User: The target is a DNA-binding ferritin-like protein (Dps family) from Microbacteriaceae.

Target sequence: MTLTLRQPFSLVVMNTSLSWIERLVGSLDDKKQYRDYRARVSGLPADYRATADALERYLTHVGPTSDSATLLALLTDSVETLERGVERGDTVAAVVGDDPTVFADDLLARHPGESWLDGWIGTERRRLADAVRAATAGGAR

Starting minibinder: SLLKRVLNSVVILGQKIKDAGDVDPEVGKYMMKKLYKIKREVESGTVSRKSIKDLLLIANFLDIIMMMSDNPNAIEYMVELKANIEDLKEILS

Folding the sequences together gives this model.
């Protein structure tokens, strides 16, 4: 039993070590998913693309940081919504509304979580609003 | 202690990411200020629930930034960070 336990104990230790390797592989998969999301953003018209970039900044800093899978779901939801707007021929303003922070908060409401940036949220909300305004300024208001 | 080592690792990683320019400089400055405050609390032995939660949220934020980063060392940083997150979860559970 003692010698047998040493072999099973070694396998348990190896399984624990392999667990962090499996987490690394999962991290690489997350990076691939993020790259795929960025490719979708790159396919958007310029004003939509700038809007997607501003939303990504906001969601990354204000949104849930509990895990990357939740953020990736948020970003995917965001870009899919923008893609549907492009397909319909909508303006950015028609898709995200007059106050893009309301649009972003609706996305966040579907993905519960907390942020460490509580004291910075006002700054990030202003940044989102300004970036979308800039992105849409070259077109009709 | 293990908590102290984990926190030191998160602080070091945070500084590397800030220096690489992967976060807004003002956000990076605020993050580092908060991490050093938490470190002092841990060293003093008086750590609030909010500080522990904020540490976890910041560690996960750094993992997300590394996911988004073009930094060639991103994989190495992610491996180190994820190992430290696992240790931290054990301490706090």
């Amino acid at each position: 039993m003692t010698l047998t336990l040493r072999q099973p104990f070694s396998l348990v230790v190896m399984n624990t070590s392999l667990s962090w390797i499996e987490r690394l592989v999962g991290s690489l998969d997350d990076k691939k998913q993020y790259r795929d999301y960025r490719a979708r953003v790159s396919g958007l018209p310029a004003d939509y693309r700038a809007t997607a970039d501003a939303l990504e900044r906001y969601l990354t800093h204000v949104g849930p940081t509990s895990d990357s899978a939740t953020l990736l779901a948020l970003l995917t939801d965001s870009v899919e919504t923008l893609e549907r707007g492009v397909e319909r021929g909508d303006t950015v303003a028609a898709v995200v509304g007059d106050d893009p922070t309301v649009f972003a908060d609706d996305l966040l409401a579907r993905h519960p979580g907390e942020s460490w940036l509580d004291g910075w949220i006002g700054t990030e909300r202003r940044r989102l609003a300004d970036a979308v305004r800039a992105a849409t300024a070259g077109g009709a208001r | 202690s293990l908590l102290k080592r984990v926190l030191n690792s998160v602080v070091i990683l945070g500084q590397k990411i800030k220096d690489a320019g992967d976060v807004d400089p003002e956000v990076g400055k605020y993050m580092m200020k908060k991490l050093y405050k938490i470190k002092r609390e841990v060293e003093s032995g008086t750590v609030s629930r909010k500080s522990i939660k904020d540490l976890l949220l910041i560690a996960n934020f750094l993992d997300i930034i590394m996911m988004m980063s073009d930094n060639p060392n991103a994989i190495e940083y992610m491996v180190e960070l994820k190992a430290n997150i696992e240790d931290l979860k054990e301490i706090l559970s």

All structures and outcomes here are computed predictions, not laboratory measurements.

Does K34L in the binder make its association with the target less stable?

Expert: Yes, the predicted association becomes less stable. In the binder's second helix, K34 only grazes target W116, whereas leucine packs against it. However, the binder shifts and its K50 loses a salt bridge to target D118. The starting design remains the current lead.

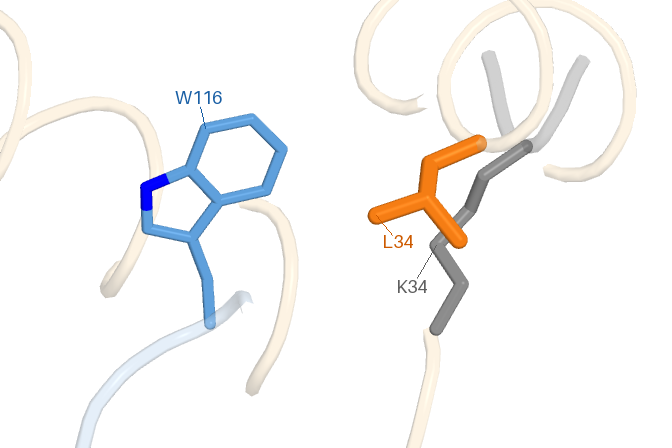
K34L beside target W116, with the old binder overlaid on the new pose, the old side chain gray, the new one orange and the target blue. Here and below, any dashes link polar atoms that lie close in one sampled model; the text follows the consensus of the predictions, so the two can differ.

User: Is it true that I64L would leave binding unaffected?

Expert: No, binding is predicted to drop. Both side chains reach from the third helix to target T65, S68 and L71, so the contacts do not explain the loss. Isoleucine's branching near the backbone may simply fit better.

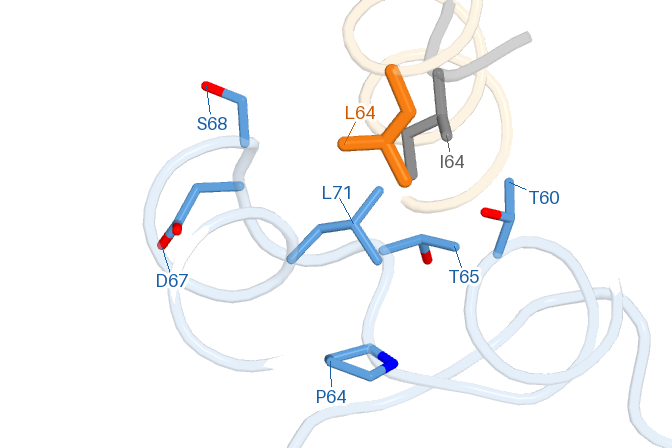
I64L among target T60, P64, T65, D67, S68 and L71.

User: Can you tell me whether D24W improves or worsens binding?

Expert: Neither; it looks neutral in the model. Binder D24, in a loop, forms salt bridges with target R57 and R127. Tryptophan gives these up and rests on target H61. The binder moves, losing some contacts elsewhere, but its E26 now pairs with R57 and hydrogen-bonds to H61, which may compensate. The substitution is not kept.

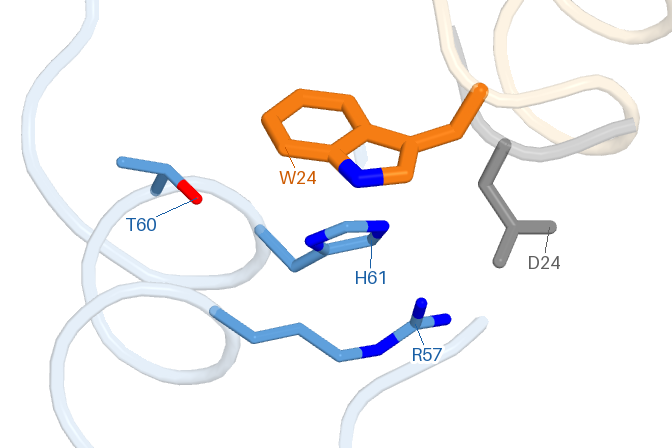
D24W near target R57, T60 and H61, with the old binder overlaid.

User: Does I58R make the association less stable?

Expert: Yes, it is computed to be less stable. Arginine still lies against target W116, as this third-helix isoleucine does, but neighboring binder L57 loses its contact with that ring, and the K50 salt bridge to target D118 goes. A long, charged side chain probably disturbs the nonpolar cluster around W116.

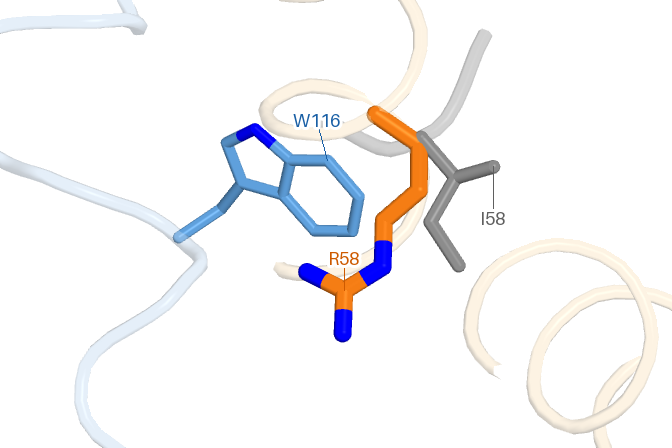
I58R beside target W116, with the old binder overlaid.

User: Would M67V leave binding unaffected?

Expert: No, predicted binding falls. M67, at the end of the third helix, touches target D30, Y34 and L72. Valine keeps the first two and the backbone hydrogen bond to target K31, but no longer reaches L72. Methionine's length seems to matter here.

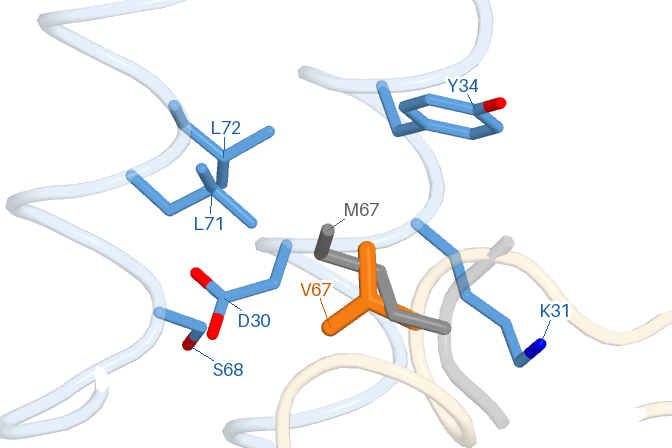
M67V among target D30, K31, Y34, S68, L71 and L72.

User: Does K34V improve or worsen binding?

Expert: It worsens predicted binding. Lysine brushes target W116, while valine makes no lasting contact, and binder K50 again parts from target D118. With both leucine and valine faring worse, lysine may contribute indirectly, perhaps through its charge.

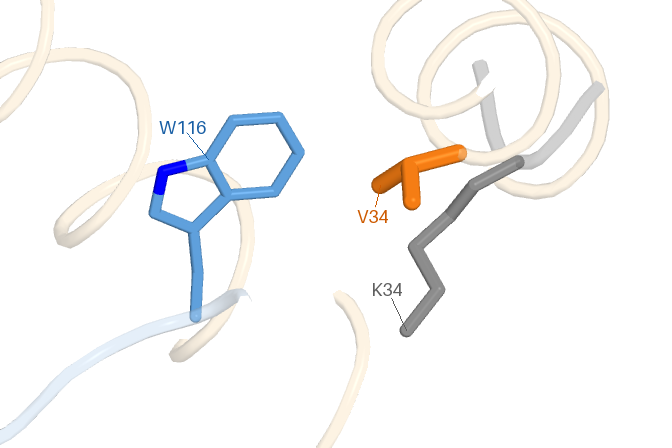
K34V near target W116, with the old binder overlaid.

User: Does D24Q make the association less stable?

Expert: Yes, the modelled association weakens. Uncharged glutamine cannot keep aspartate's salt bridges to target R57 and R127, and only skims target R57 and H61. Losing the charge seems costly unless new contacts replace it, as they do in the tryptophan mutant.

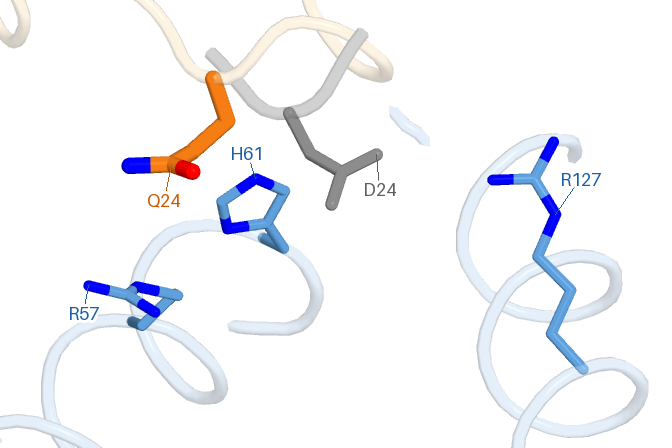
D24Q near target R57, H61 and R127.

User: Is it true that D54L would leave binding unaffected?

Expert: No, binding is predicted to rise. In the third helix, D54 hardly meets target W116, while leucine packs against it, and a nonpolar side chain plausibly suits that ring better than a carboxylate. The binder shifts, bringing its L57 and I64 onto target S66, with a backbone hydrogen bond from L57. The K50 salt bridge to target D118 disappears here too, so it is apparently dispensable. This mutant becomes the current lead.

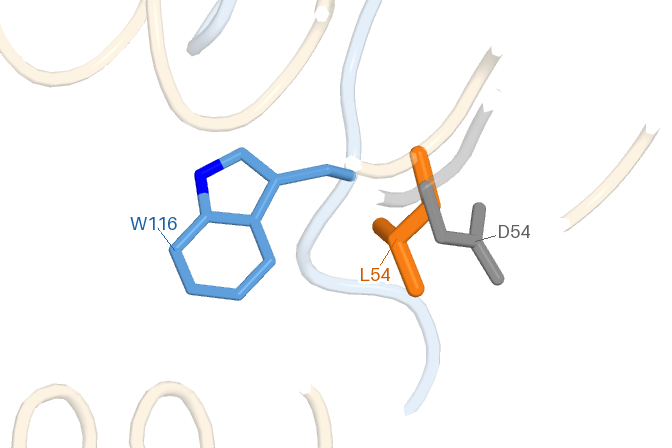
D54L beside target W116, with the old binder overlaid.

User: Can you tell me whether adding I75L improves or worsens binding?

Expert: It improves predicted binding. In the fourth helix, I75 makes only glancing contact with target K31, whereas leucine settles against target S27, L28 and K31. Branching farther from the backbone probably lets it reach this helical surface. As the pose adjusts, binder N60 gains target T65 and binder M68 gains target E56, though L57 leaves target S66 and binder D63 approaches the similarly charged target D30. The current lead now carries D54L+I75L.

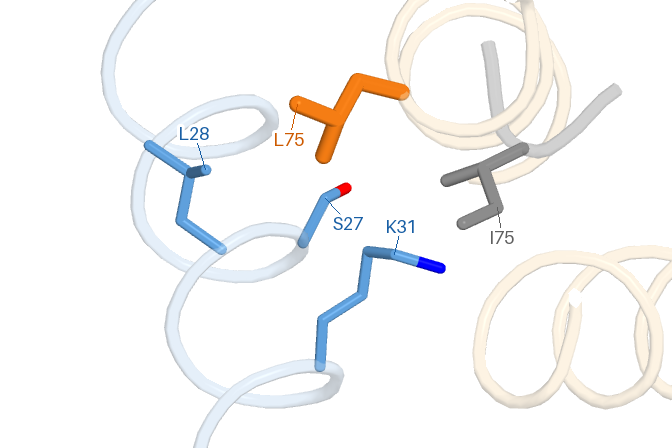
I75L against target S27, L28 and K31, with the old binder overlaid.

User: Does Y30W make the association less stable?

Expert: Yes, much less stable in the prediction. Y30, in the second helix, contacts target W116, L117 and W120, and tryptophan loses L117. The binder is displaced, with its M31 and I58 coming off W116 and its L57 off target E114. The larger ring likely pushes its neighbors out of position.

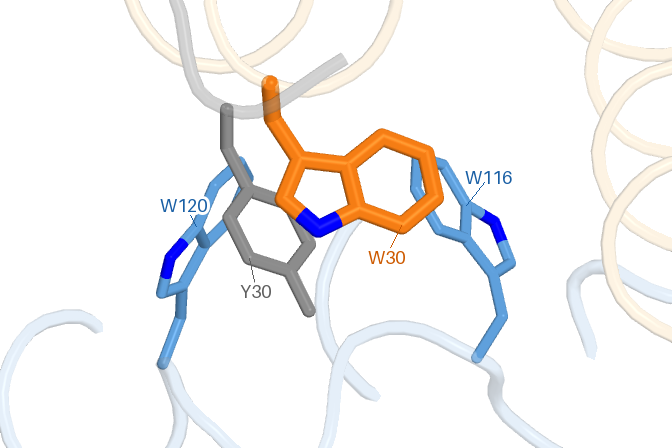
Y30W beside target W116 and W120, with the old binder overlaid.

User: Would F61L leave binding unaffected?

Expert: No, predicted binding drops sharply. F61, in the third helix, spans target T65 and W116, while leucine touches only W116. The pose changes, and binder V27, M31 and L57 lose target W120, W116 and E114, respectively. The broad phenyl ring appears to hold this region in place.

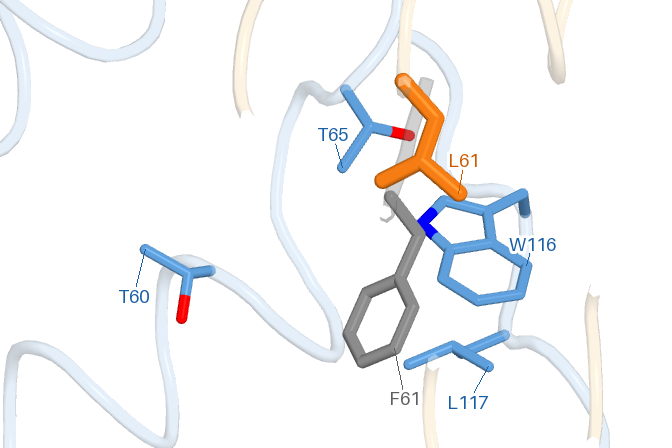
F61L among target T60, T65, W116 and L117.

User: Does M68Q improve or worsen binding?

Expert: Neither; the prediction is about the same. Binder M68 lies against target Y34, E56 and T60. Glutamine keeps the Y34 contact and hydrogen-bonds to the other two, apparently an even trade on this partly polar surface. The current lead keeps methionine.

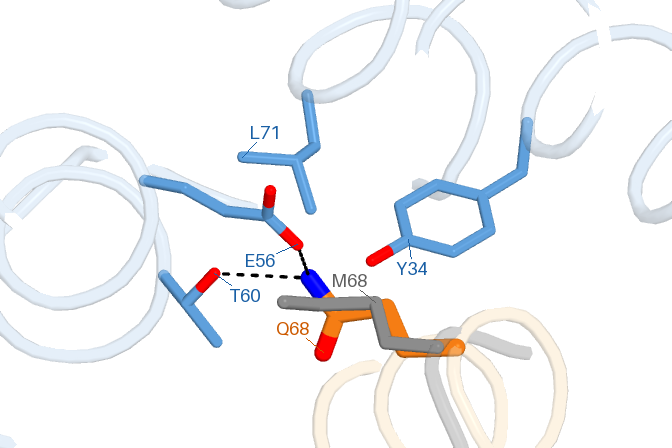
M68Q among target Y34, E56, T60 and L71.

User: Does V79I make the association less stable?

Expert: No, computed stability is about the same. Both residues pack from the fourth helix against target W20, R23 and L24. The extra carbon seems to fit without finding a new partner, and valine stays.

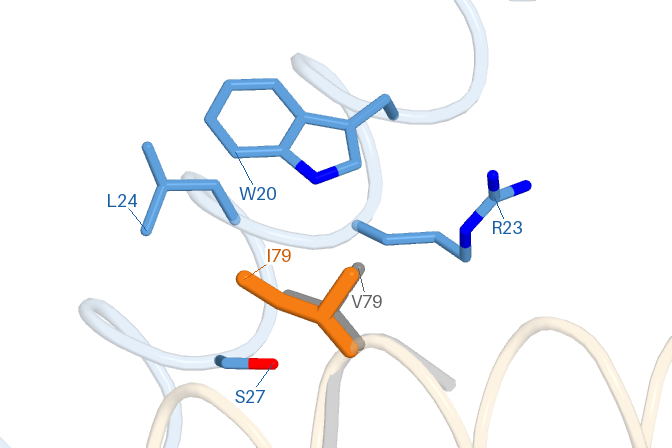
V79I near target W20, R23, L24 and S27.

User: Is it true that N60E would leave binding unaffected?

Expert: Yes, predicted binding is essentially unaffected. Binder N60, in the third helix, rests on target T65 and S66 and hydrogen-bonds to the S66 backbone. Glutamate keeps the packing without the bond, suggesting that the bond adds little. Asparagine is retained.

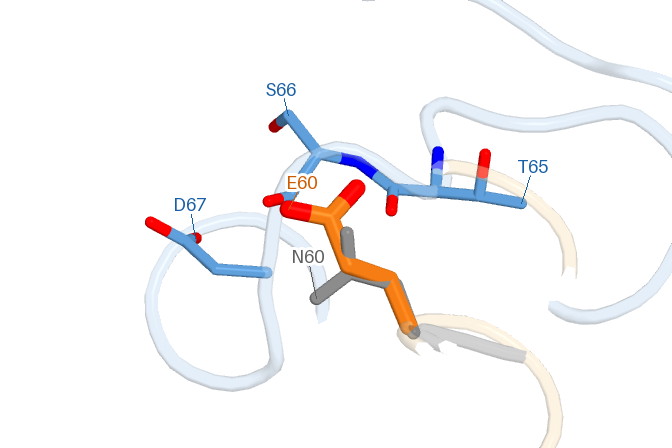
N60E beside target T65, S66 and D67.

User: Can you tell me whether A83G improves or worsens binding?

Expert: Neither; it is modelled as neutral. This fourth-helix alanine touches target R23, and glycine nearly loses that contact, which therefore seems minor. The current lead is unchanged.

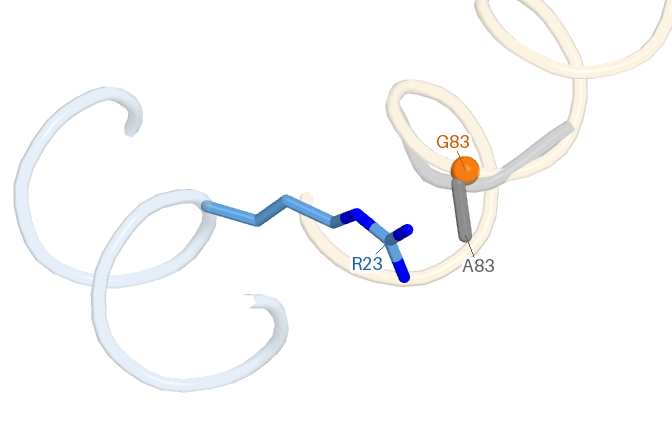
A83G near target R23.

User: Does F61H make the association less stable?

Expert: Yes, the predicted association is less stable. Histidine keeps phenylalanine's contacts with target T65 and W116, adding hydrogen bonds to W116 and the T65 backbone. Yet the binder shifts, and despite further new hydrogen bonds elsewhere, its V27 leaves target W120 and its N60 loses both target T65 and the bond to S66. Taken with the larger loss for leucine, this suggests that a ring helps and a nonpolar one suits best.

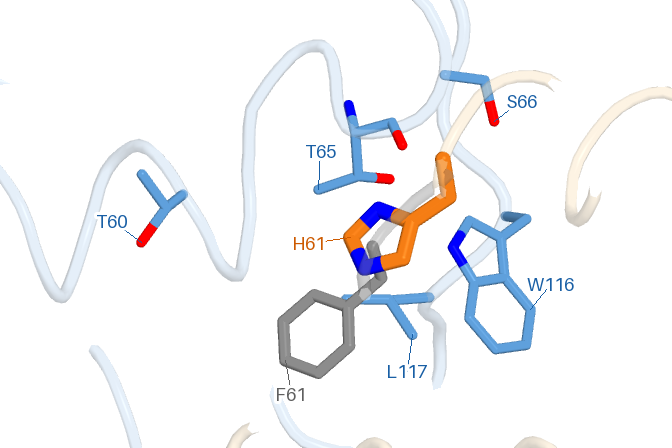
F61H among target T60, T65, S66, W116 and L117.

User: Would N60L leave binding unaffected?

Expert: Yes, essentially, according to the model. Leucine gives up the hydrogen bond to target S66, keeps the packing on T65 and S66, and also reaches target D67, while binder K82 slips off target S27. Like glutamate, it is tolerated but not adopted.

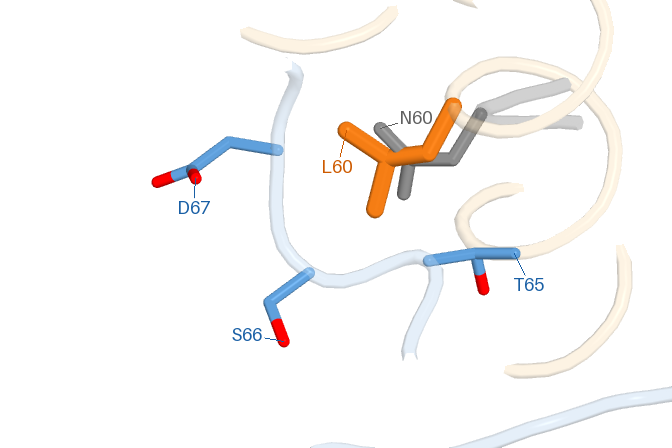
N60L beside target T65, S66 and D67.

User: Does E26I improve or worsen binding?

Expert: Neither; predicted binding barely changes. Glutamate and isoleucine both lean from the second helix onto target W120, so charge seems unimportant for that contact. Binder L57 gains a backbone hydrogen bond to target T65, and binder M68 loses target E56. Glutamate stays.

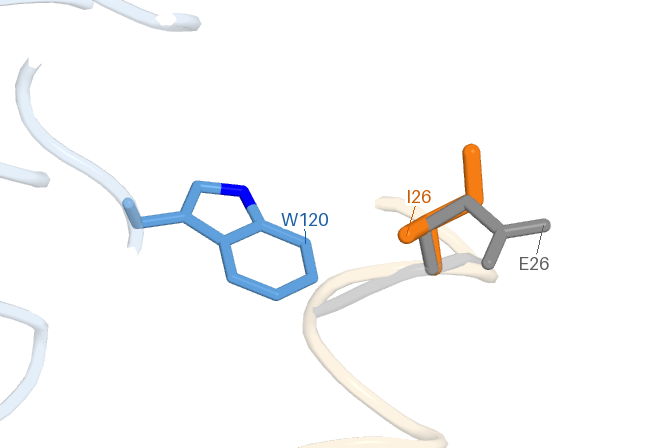
E26I beside target W120.

User: Which design comes out best, and what does this target want from a binder?

Expert: The best is D54L+I75L, predicted to bind far better than the starting design, with a confidently modelled interface.

Final sequence: SLLKRVLNSVVILGQKIKDAGDVDPEVGKYMMKKLYKIKREVESGTVSRKSIKLLLLIANFLDIIMMMSDNPNALEYMVELKANIEDLKEILS

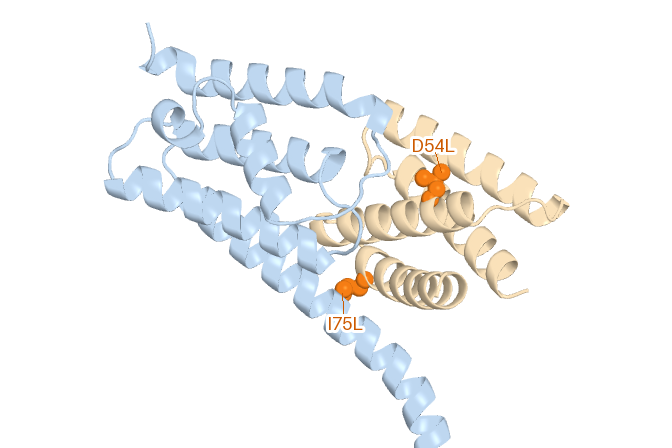
The final complex, with the target pale blue, the binder pale orange and the substituted side chains as orange spheres.

The predictions favor nonpolar packing around target W116, supplied by binder V27, Y30, M31, L54, L57, I58 and F61. Shape matters most at binder positions 30 and 61, where tyrosine and phenylalanine are preferred. Along the target's helices, they favor leucine at binder position 75 against S27, L28 and K31, a long methionine at 67 reaching L72, and isoleucine at 64 against S68 and L71.

Polar contacts surround this packing. Binder D24, K53, K82 and E86 pair with target R57, E114, D30 and R23, respectively, and the binder's backbone at 66, 67 and 69 hydrogen-bonds to target K31. Binder positions 26, 60, 68, 79 and 83 accept the alternatives tried without predicted gain.

On the binder, the predictions argue against a bulkier ring at 30, a smaller or more polar residue at 61, arginine at 58, leucine at 64, a short side chain at 67, leucine or valine in place of K34, and removing the charge of D24 without compensating contacts. Both predicted gains come from placing leucine where the original side chain only grazes the target, though K34L shows that such a new contact is not always enough.